The target is a DUF86 domain-containing protein.

Target sequence: MNIDLEKIKQRVSDIIESIEEINKLTSMDEGEFWVDKRNIASLKYFLLQAIEALGSICVHICAKKLNRGVSSIGECIELLQKENIISLDLFVRLKKMIGFRNRLIHRYWEIDDKKVYEYAQKDLKDLYDFINEIKKLF

Starting minibinder: MDREFLEFLADNARDQGRTEEEFGEMIANMANMYEKSGDPEDPMTPEDIQFAMDYFKRLLAEQ

A model of the two together, with the target as the first chain:
Amino acid sequence: MNIDLEKIKQRVSDIIESIEEINKLTSMDEGEFWVDKRNIASLKYFLLQAIEALGSICVHICAKKLNRGVSSIGECIELLQKENIISLDLFVRLKKMIGFRNRLIHRYWEIDDKKVYEYAQKDLKDLYDFINEIKKLF
Amino acid sequence: MDREFLEFLADNARDQGRTEEEFGEMIANMANMYEKSGDPEDPMTPEDIQFAMDYFKRLLAEQ
Repeated sequence: MNIDLEKIKQRVSDIIESIEEINKLTSMDEGEFWVDKRNIASLKYFLLQAIEALGSICVHICAKKLNRGVSSIGECIELLQKENIISLDLFVRLKKMIGFRNRLIHRYWEIDDKKVYEYAQKDLKDLYDFINEIKKLF
Repeated sequence: MDREFLEFLADNARDQGRTEEEFGEMIANMANMYEKSGDPEDPMTPEDIQFAMDYFKRLLAEQ
């Protein structure tokens, strides 16, 4: 077994902790959310942290389980789907997530804060679905 | 909800030192998230929640 279980457990915990912090932010009244600019900044931070932890798990699986060095998270999730580690449905949702992550990092002038808020309201279960689909490797 | 997934989450929470209260809050928030999604794919039922909590309590008692 080449998988480092302690690393995986920590990254899974990092995802879950990020989700919990995001839930605190999105559970407040929406009007209140927008009053303090630190709320949207914190939301972006925890979203990025969760996606980076997911990416770290993906790269680890590709390297250790599939013996593949990869250059991007996008390449990783393609391999995971090809190897039937994740479903096609989850792969499609993760591609959207990776595109969103790329906008958070590289195209800040194009990012719409309301779309970030909507993503956080509607799509966080994709992170739990990811954990559920990869658990069989551990 | 897949019971093996609930066990995995409980095992992870135990390994990370979470209290019963912290795990319960996580499970409740997760259940709400899946309910709000409206996705029919595998909702978390009251029985699933109880299973997860009972499993976690047993993990803590066995330490």

All structures here, and every gain or loss in binding, are computational predictions that no experiment has checked.

## Y34->L

Binder Y34, in helix 2, lies against target K125 and Y128 and hydrogen-bonds to D129. With leucine in its place, the variant is far less likely to bind than the starting design, by the model. No reliable complex emerges. Leucine lacks both the ring and the hydroxyl, and either loss could be responsible. The starting design remains the current lead.

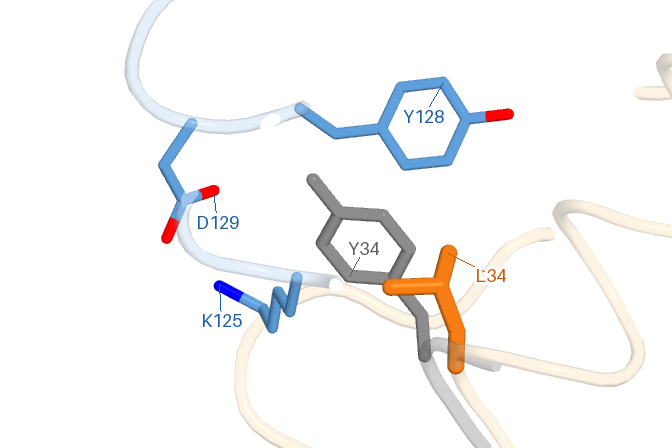
Y34->L beside target K125, Y128 and D129, with the old side chain gray, the new one orange and target residues blue. Here and below, any dashes link polar atoms that lie close in one sampled model; the text follows the consensus of the predictions, so the two can differ.

## F8->D

Aspartate replaces binder F8, a helix 1 residue nestled among target V12, I131, K135 and F138. The model finds binding much less likely and cannot place the binder with certainty. A small, charged side chain is probably costly to bury in this largely nonpolar patch.

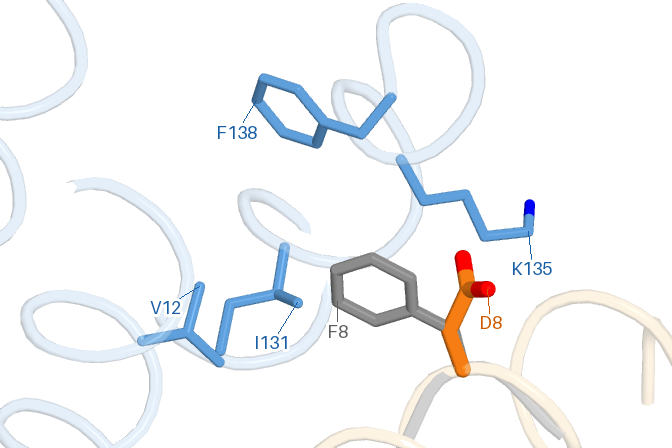
F8->D overlaid on the earlier pose, with target V12, I131, K135 and F138.

## M26->Q

Binder M26, in helix 2, touches target I16 and E20 and is changed to glutamine. This variant is more likely to bind, by the model, and becomes the current lead. Q26 keeps only the I16 contact, while binder M33 now reaches target I19. Glutamine has about the length of methionine, and its polar tip may be better suited to a spot near charged E20.

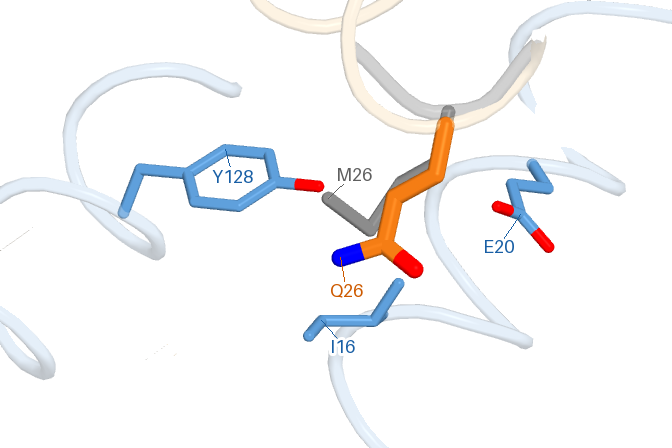
M26->Q with target I16, E20 and Y128.

## N29->T and G38->A

Threonine replaces binder N29, which grazes target N23 from helix 2, and alanine replaces G38, a loop residue with no lasting target contact. Binding is predicted to be more likely, and both mutations join the current lead.

T29 rests against target E20 and N23, and A38 forms a backbone-to-backbone hydrogen bond with target K122. Binder N32 gains a hydrogen bond to N23, binder M33 also meets N23, and binder K36 leans on target Q121. Binder L9 loses its contact with target Y128, and binder D39 its salt bridge to K125. Threonine's methyl group may improve the fit and alanine may steady the loop, but their contributions cannot be separated.

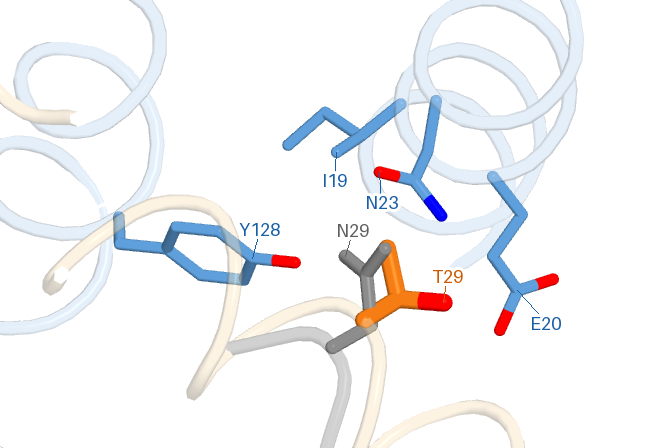
N29->T with target I19, E20, N23 and Y128.

## S37->Q

Binder S37, a loop residue touching target K125, becomes glutamine. The model rates this variant about as likely to bind as the current lead, so it is not kept. Q37 hydrogen-bonds to the target backbone at A120, Q121, D123, L124 and K125, and binder N12 gains contact with target K9. However, the hydrogen bonds from binder Y34 to D129 and binder K36 to Q121 disappear, as does the contact of binder M33 with N23. The gains and losses may cancel.

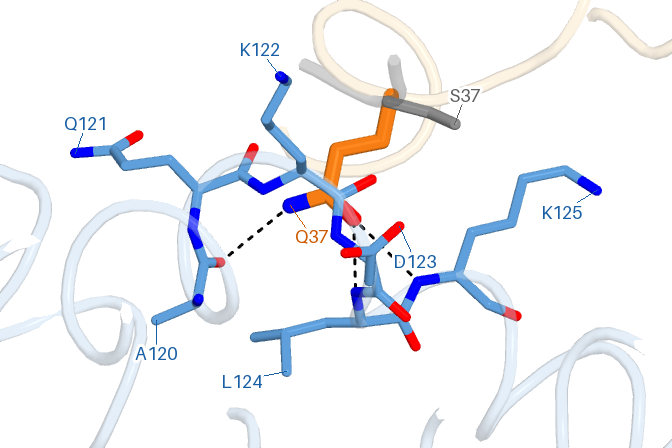
S37->Q with the target stretch from A120 to K125.

## N32->M

Methionine replaces binder N32, which hydrogen-bonds to target N23 from helix 2. The predicted likelihood of binding is essentially unchanged, and the current lead stands. M32 only brushes target N23 and S27, suggesting that the hydrogen bond is dispensable.

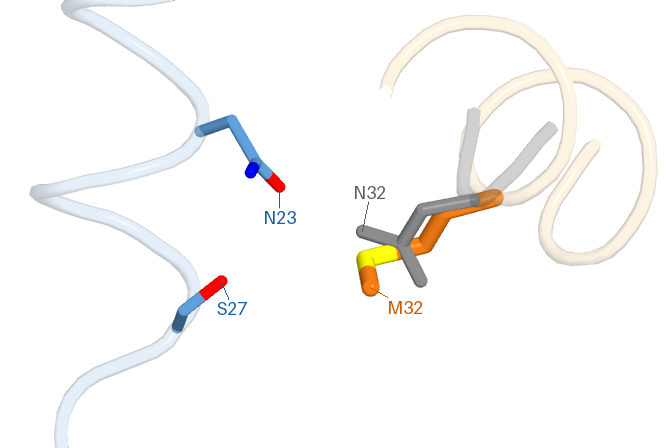
N32->M with target N23 and S27.

## K36->G

Binder K36, in helix 2, lies along target Q121 and hydrogen-bonds to it. Cutting it back to glycine makes binding far less likely, by the model. G36 has no persistent contact, binder T29 loses target E20, and binder N32 and M33 lose N23, although binder L9 regains Y128. Besides removing the side chain, glycine may loosen the helix, which would explain the wider losses.

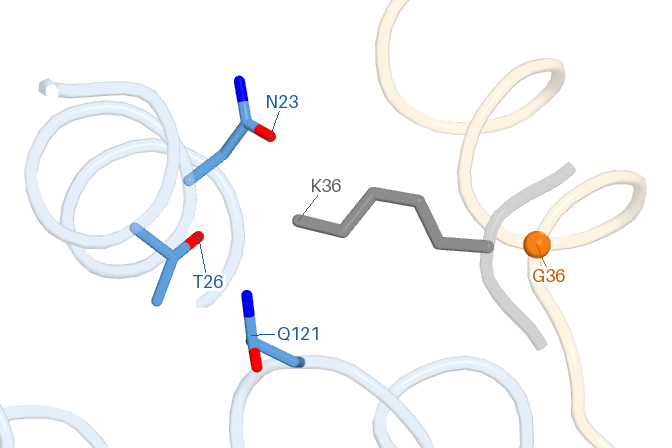
K36->G with target N23, T26 and Q121.

## Q26->N and S37->D

This variant shortens binder Q26, which touches target I16, to asparagine, and turns binder S37, which touches target K125, into aspartate. It is predicted to be much less likely to bind, and its placement on the target is uncertain. Asparagine may fall short of I16, and aspartate may be repelled by nearby target D123. Neither mutation is tested alone.

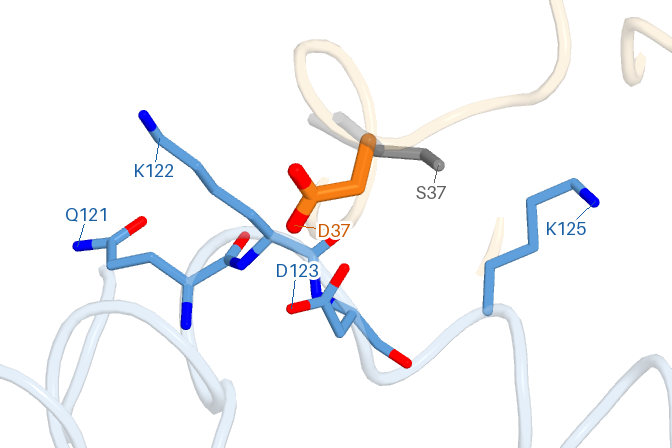
S37->D overlaid on the earlier pose, with target Q121, K122, D123 and K125.

## E25->P

Proline replaces binder E25, a helix 2 residue with no regular partner on the target. By the model, binding becomes less likely. P25 does not engage the target either, but binder T29, one turn away, loses target E20. Proline cannot donate a backbone hydrogen bond and probably distorts the helix.

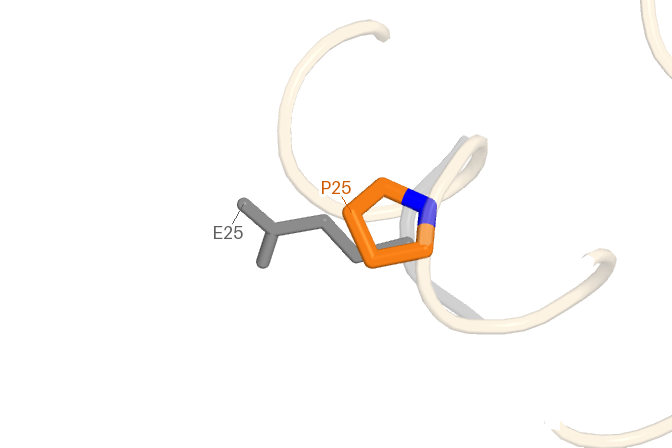
E25->P, with no target residue near enough to draw.

## F5->I and A38->L

Binder F5, in helix 1, sits among target Y128, I131, N132 and K135, while binder A38 hydrogen-bonds to the backbone of target K122. Changing them to isoleucine and leucine leaves the variant less likely to bind, by the model. The binder docks differently, with I5 against target I105 and L38 against target K64. Losing the ring or crowding the loop could each disfavor the original site.

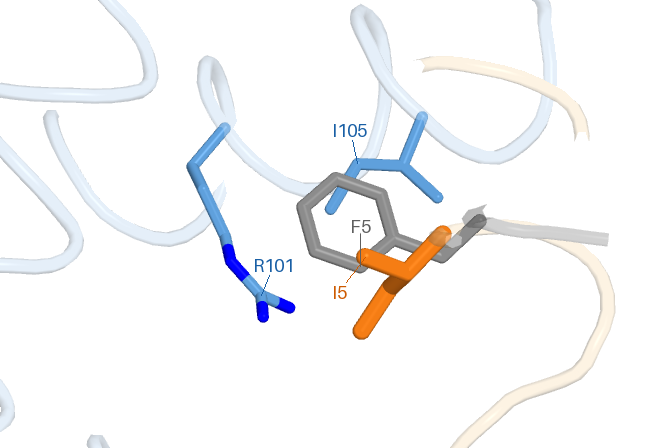
F5->I with target R101 and I105, the old binder overlaid on the new pose.

## Q26->P and K36->Y

In helix 2, proline replaces binder Q26, the partner of target I16, and tyrosine replaces binder K36, the partner of target Q121. The model judges binding far less likely and finds no dependable arrangement of the two chains. Proline plausibly disrupts the helix, though a poor fit of tyrosine at Q121 may also contribute.

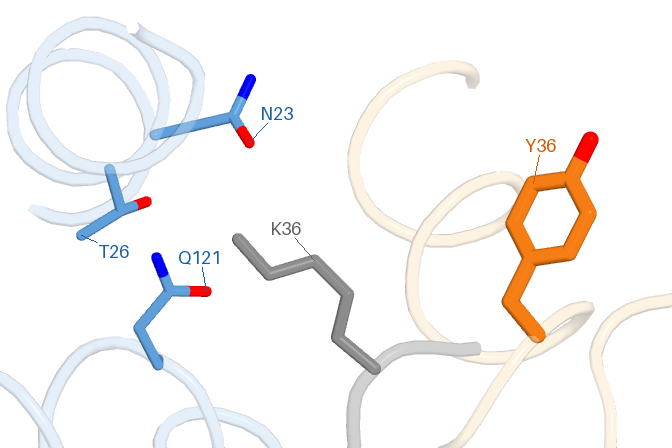
K36->Y overlaid on the earlier pose, with target N23, T26 and Q121.

## L9->Q

Binder L9, in helix 1, only skims target I16 and I131. With glutamine there, the binder is predicted to be less likely to bind. Q9 makes similarly faint contact with target I16 and Y128, so the contacts do not explain the result. Leucine may help hold the binder's own core together.

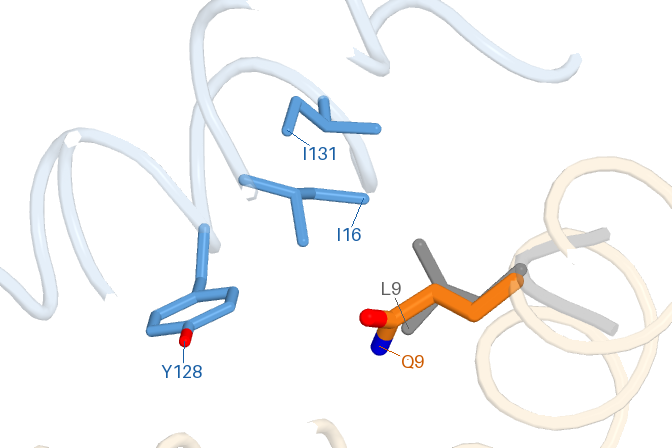
L9->Q with target I16, Y128 and I131.

## D2->N

Binder D2, in the N-terminal loop, forms a salt bridge with target K135 and is changed to asparagine. Binding is far less likely, by the model. N2 has no stable hold on the target, and binder K36 no longer lies against Q121, although binder L9 picks up Y128. Since asparagine is nearly the same shape as aspartate, the missing negative charge is the likely cause.

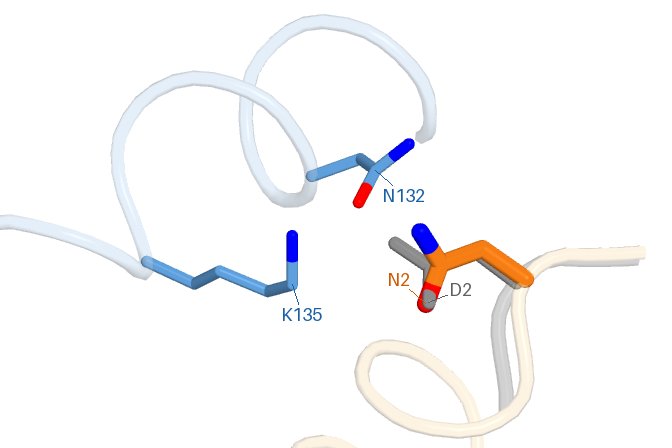
D2->N with target N132 and K135.

## M33->V

Valine replaces binder M33, which reaches from helix 2 to target I19, N23, L124 and Y128. The model finds this variant more likely to bind, and it becomes the current lead. V33 gives up I19 and N23, keeps L124 and Y128, and adds K125. A compact nonpolar side chain may fit more snugly here, and it has less flexibility to lose on binding.

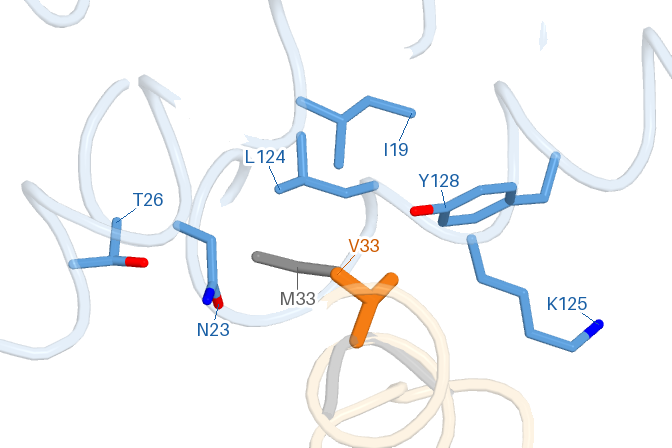
M33->V with target I19, N23, T26, L124, K125 and Y128.

## F8->K and N12->W

In helix 1, binder F8 touches target I131, K135 and F138, and binder N12 touches target V12. With lysine and tryptophan in their places, binding is predicted to be much less likely, and no convincing complex forms. Lysine brings a positive charge to a nonpolar patch beside K135, and tryptophan may be too bulky. Either could account for the drop.

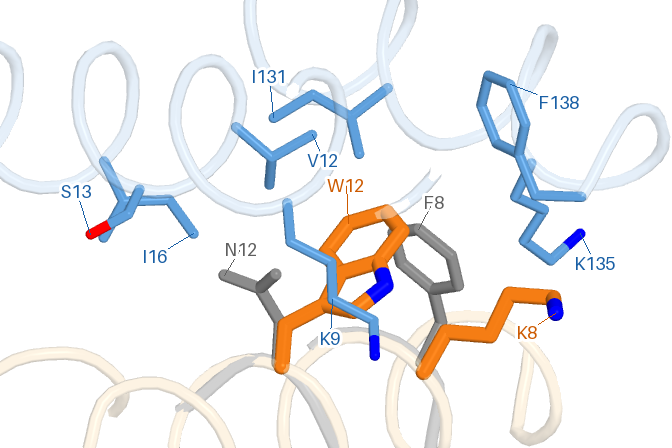
F8->K and N12->W overlaid on the earlier pose, with target K9, V12, S13, I16, I131, K135 and F138.

## F8->N and S37->L

Asparagine replaces binder F8 at target I131, K135 and F138, and leucine replaces binder S37 at target K125. By the model, this variant is far less likely to bind, and its position on the target is unresolved. The result fits a need for a nonpolar side chain at position 8, as F8->D suggests, but S37->L may share the responsibility.

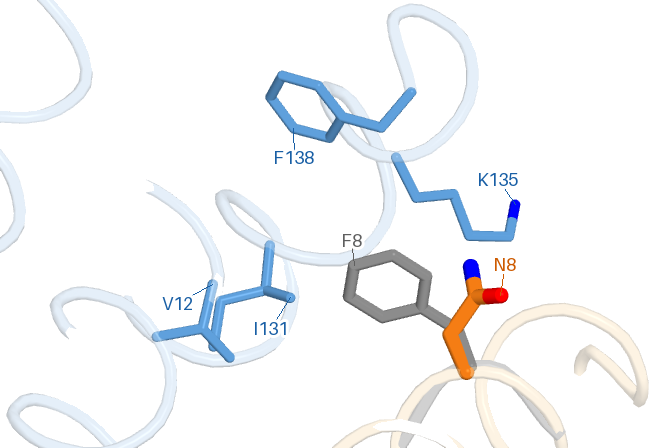
F8->N overlaid on the earlier pose, with target V12, I131, K135 and F138.

## What the predictions favor

The best design carries M26->Q, N29->T, G38->A and M33->V. By the model, it is far more likely to bind than the starting design, and its interface is predicted with confidence.

Final sequence: MDREFLEFLADNARDQGRTEEEFGEQIATMANVYEKSADPEDPMTPEDIQFAMDYFKRLLAEQ

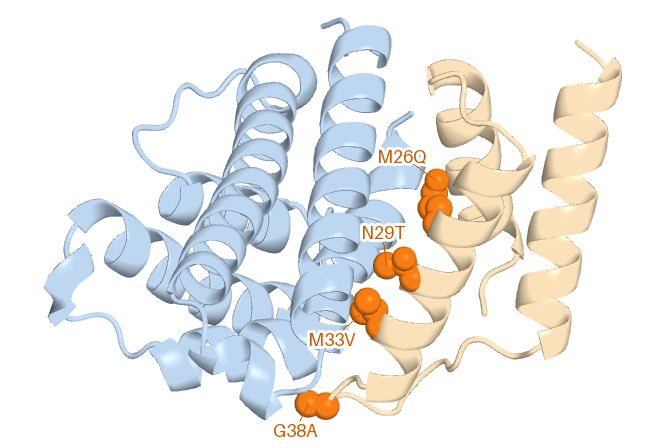
The whole final complex, with the target pale blue, the binder pale orange and side chains that differ from the start as orange spheres.

The predictions favor aromatic side chains on the target surface around Y128, I131 and F138. Single mutations support binder F8 and Y34, while the case for F5 rests on its contacts and a paired change. They also favor an acidic residue at binder position 2, facing target K135, and lysine over glycine at 36, facing Q121. The salt bridges from binder D15 to target K9 and binder R18 to target E20 are present in the final design but untested.

Along helix 2, glutamine is preferred to methionine at 26, beside target I16, and so is compact valine at 33, against L124 and Y128. T29 and the loop residue A38 are favored as a pair. Position 32 tolerates methionine and 37 tolerates glutamine, although the extra hydrogen bonds at 37 bring no predicted gain.

The predictions argue against charged or polar side chains at binder position 8, a polar replacement for L9, and neutralizing D2. They also disfavor glycine or proline in helix 2, where proline is costly even at a position with no direct hold on the target.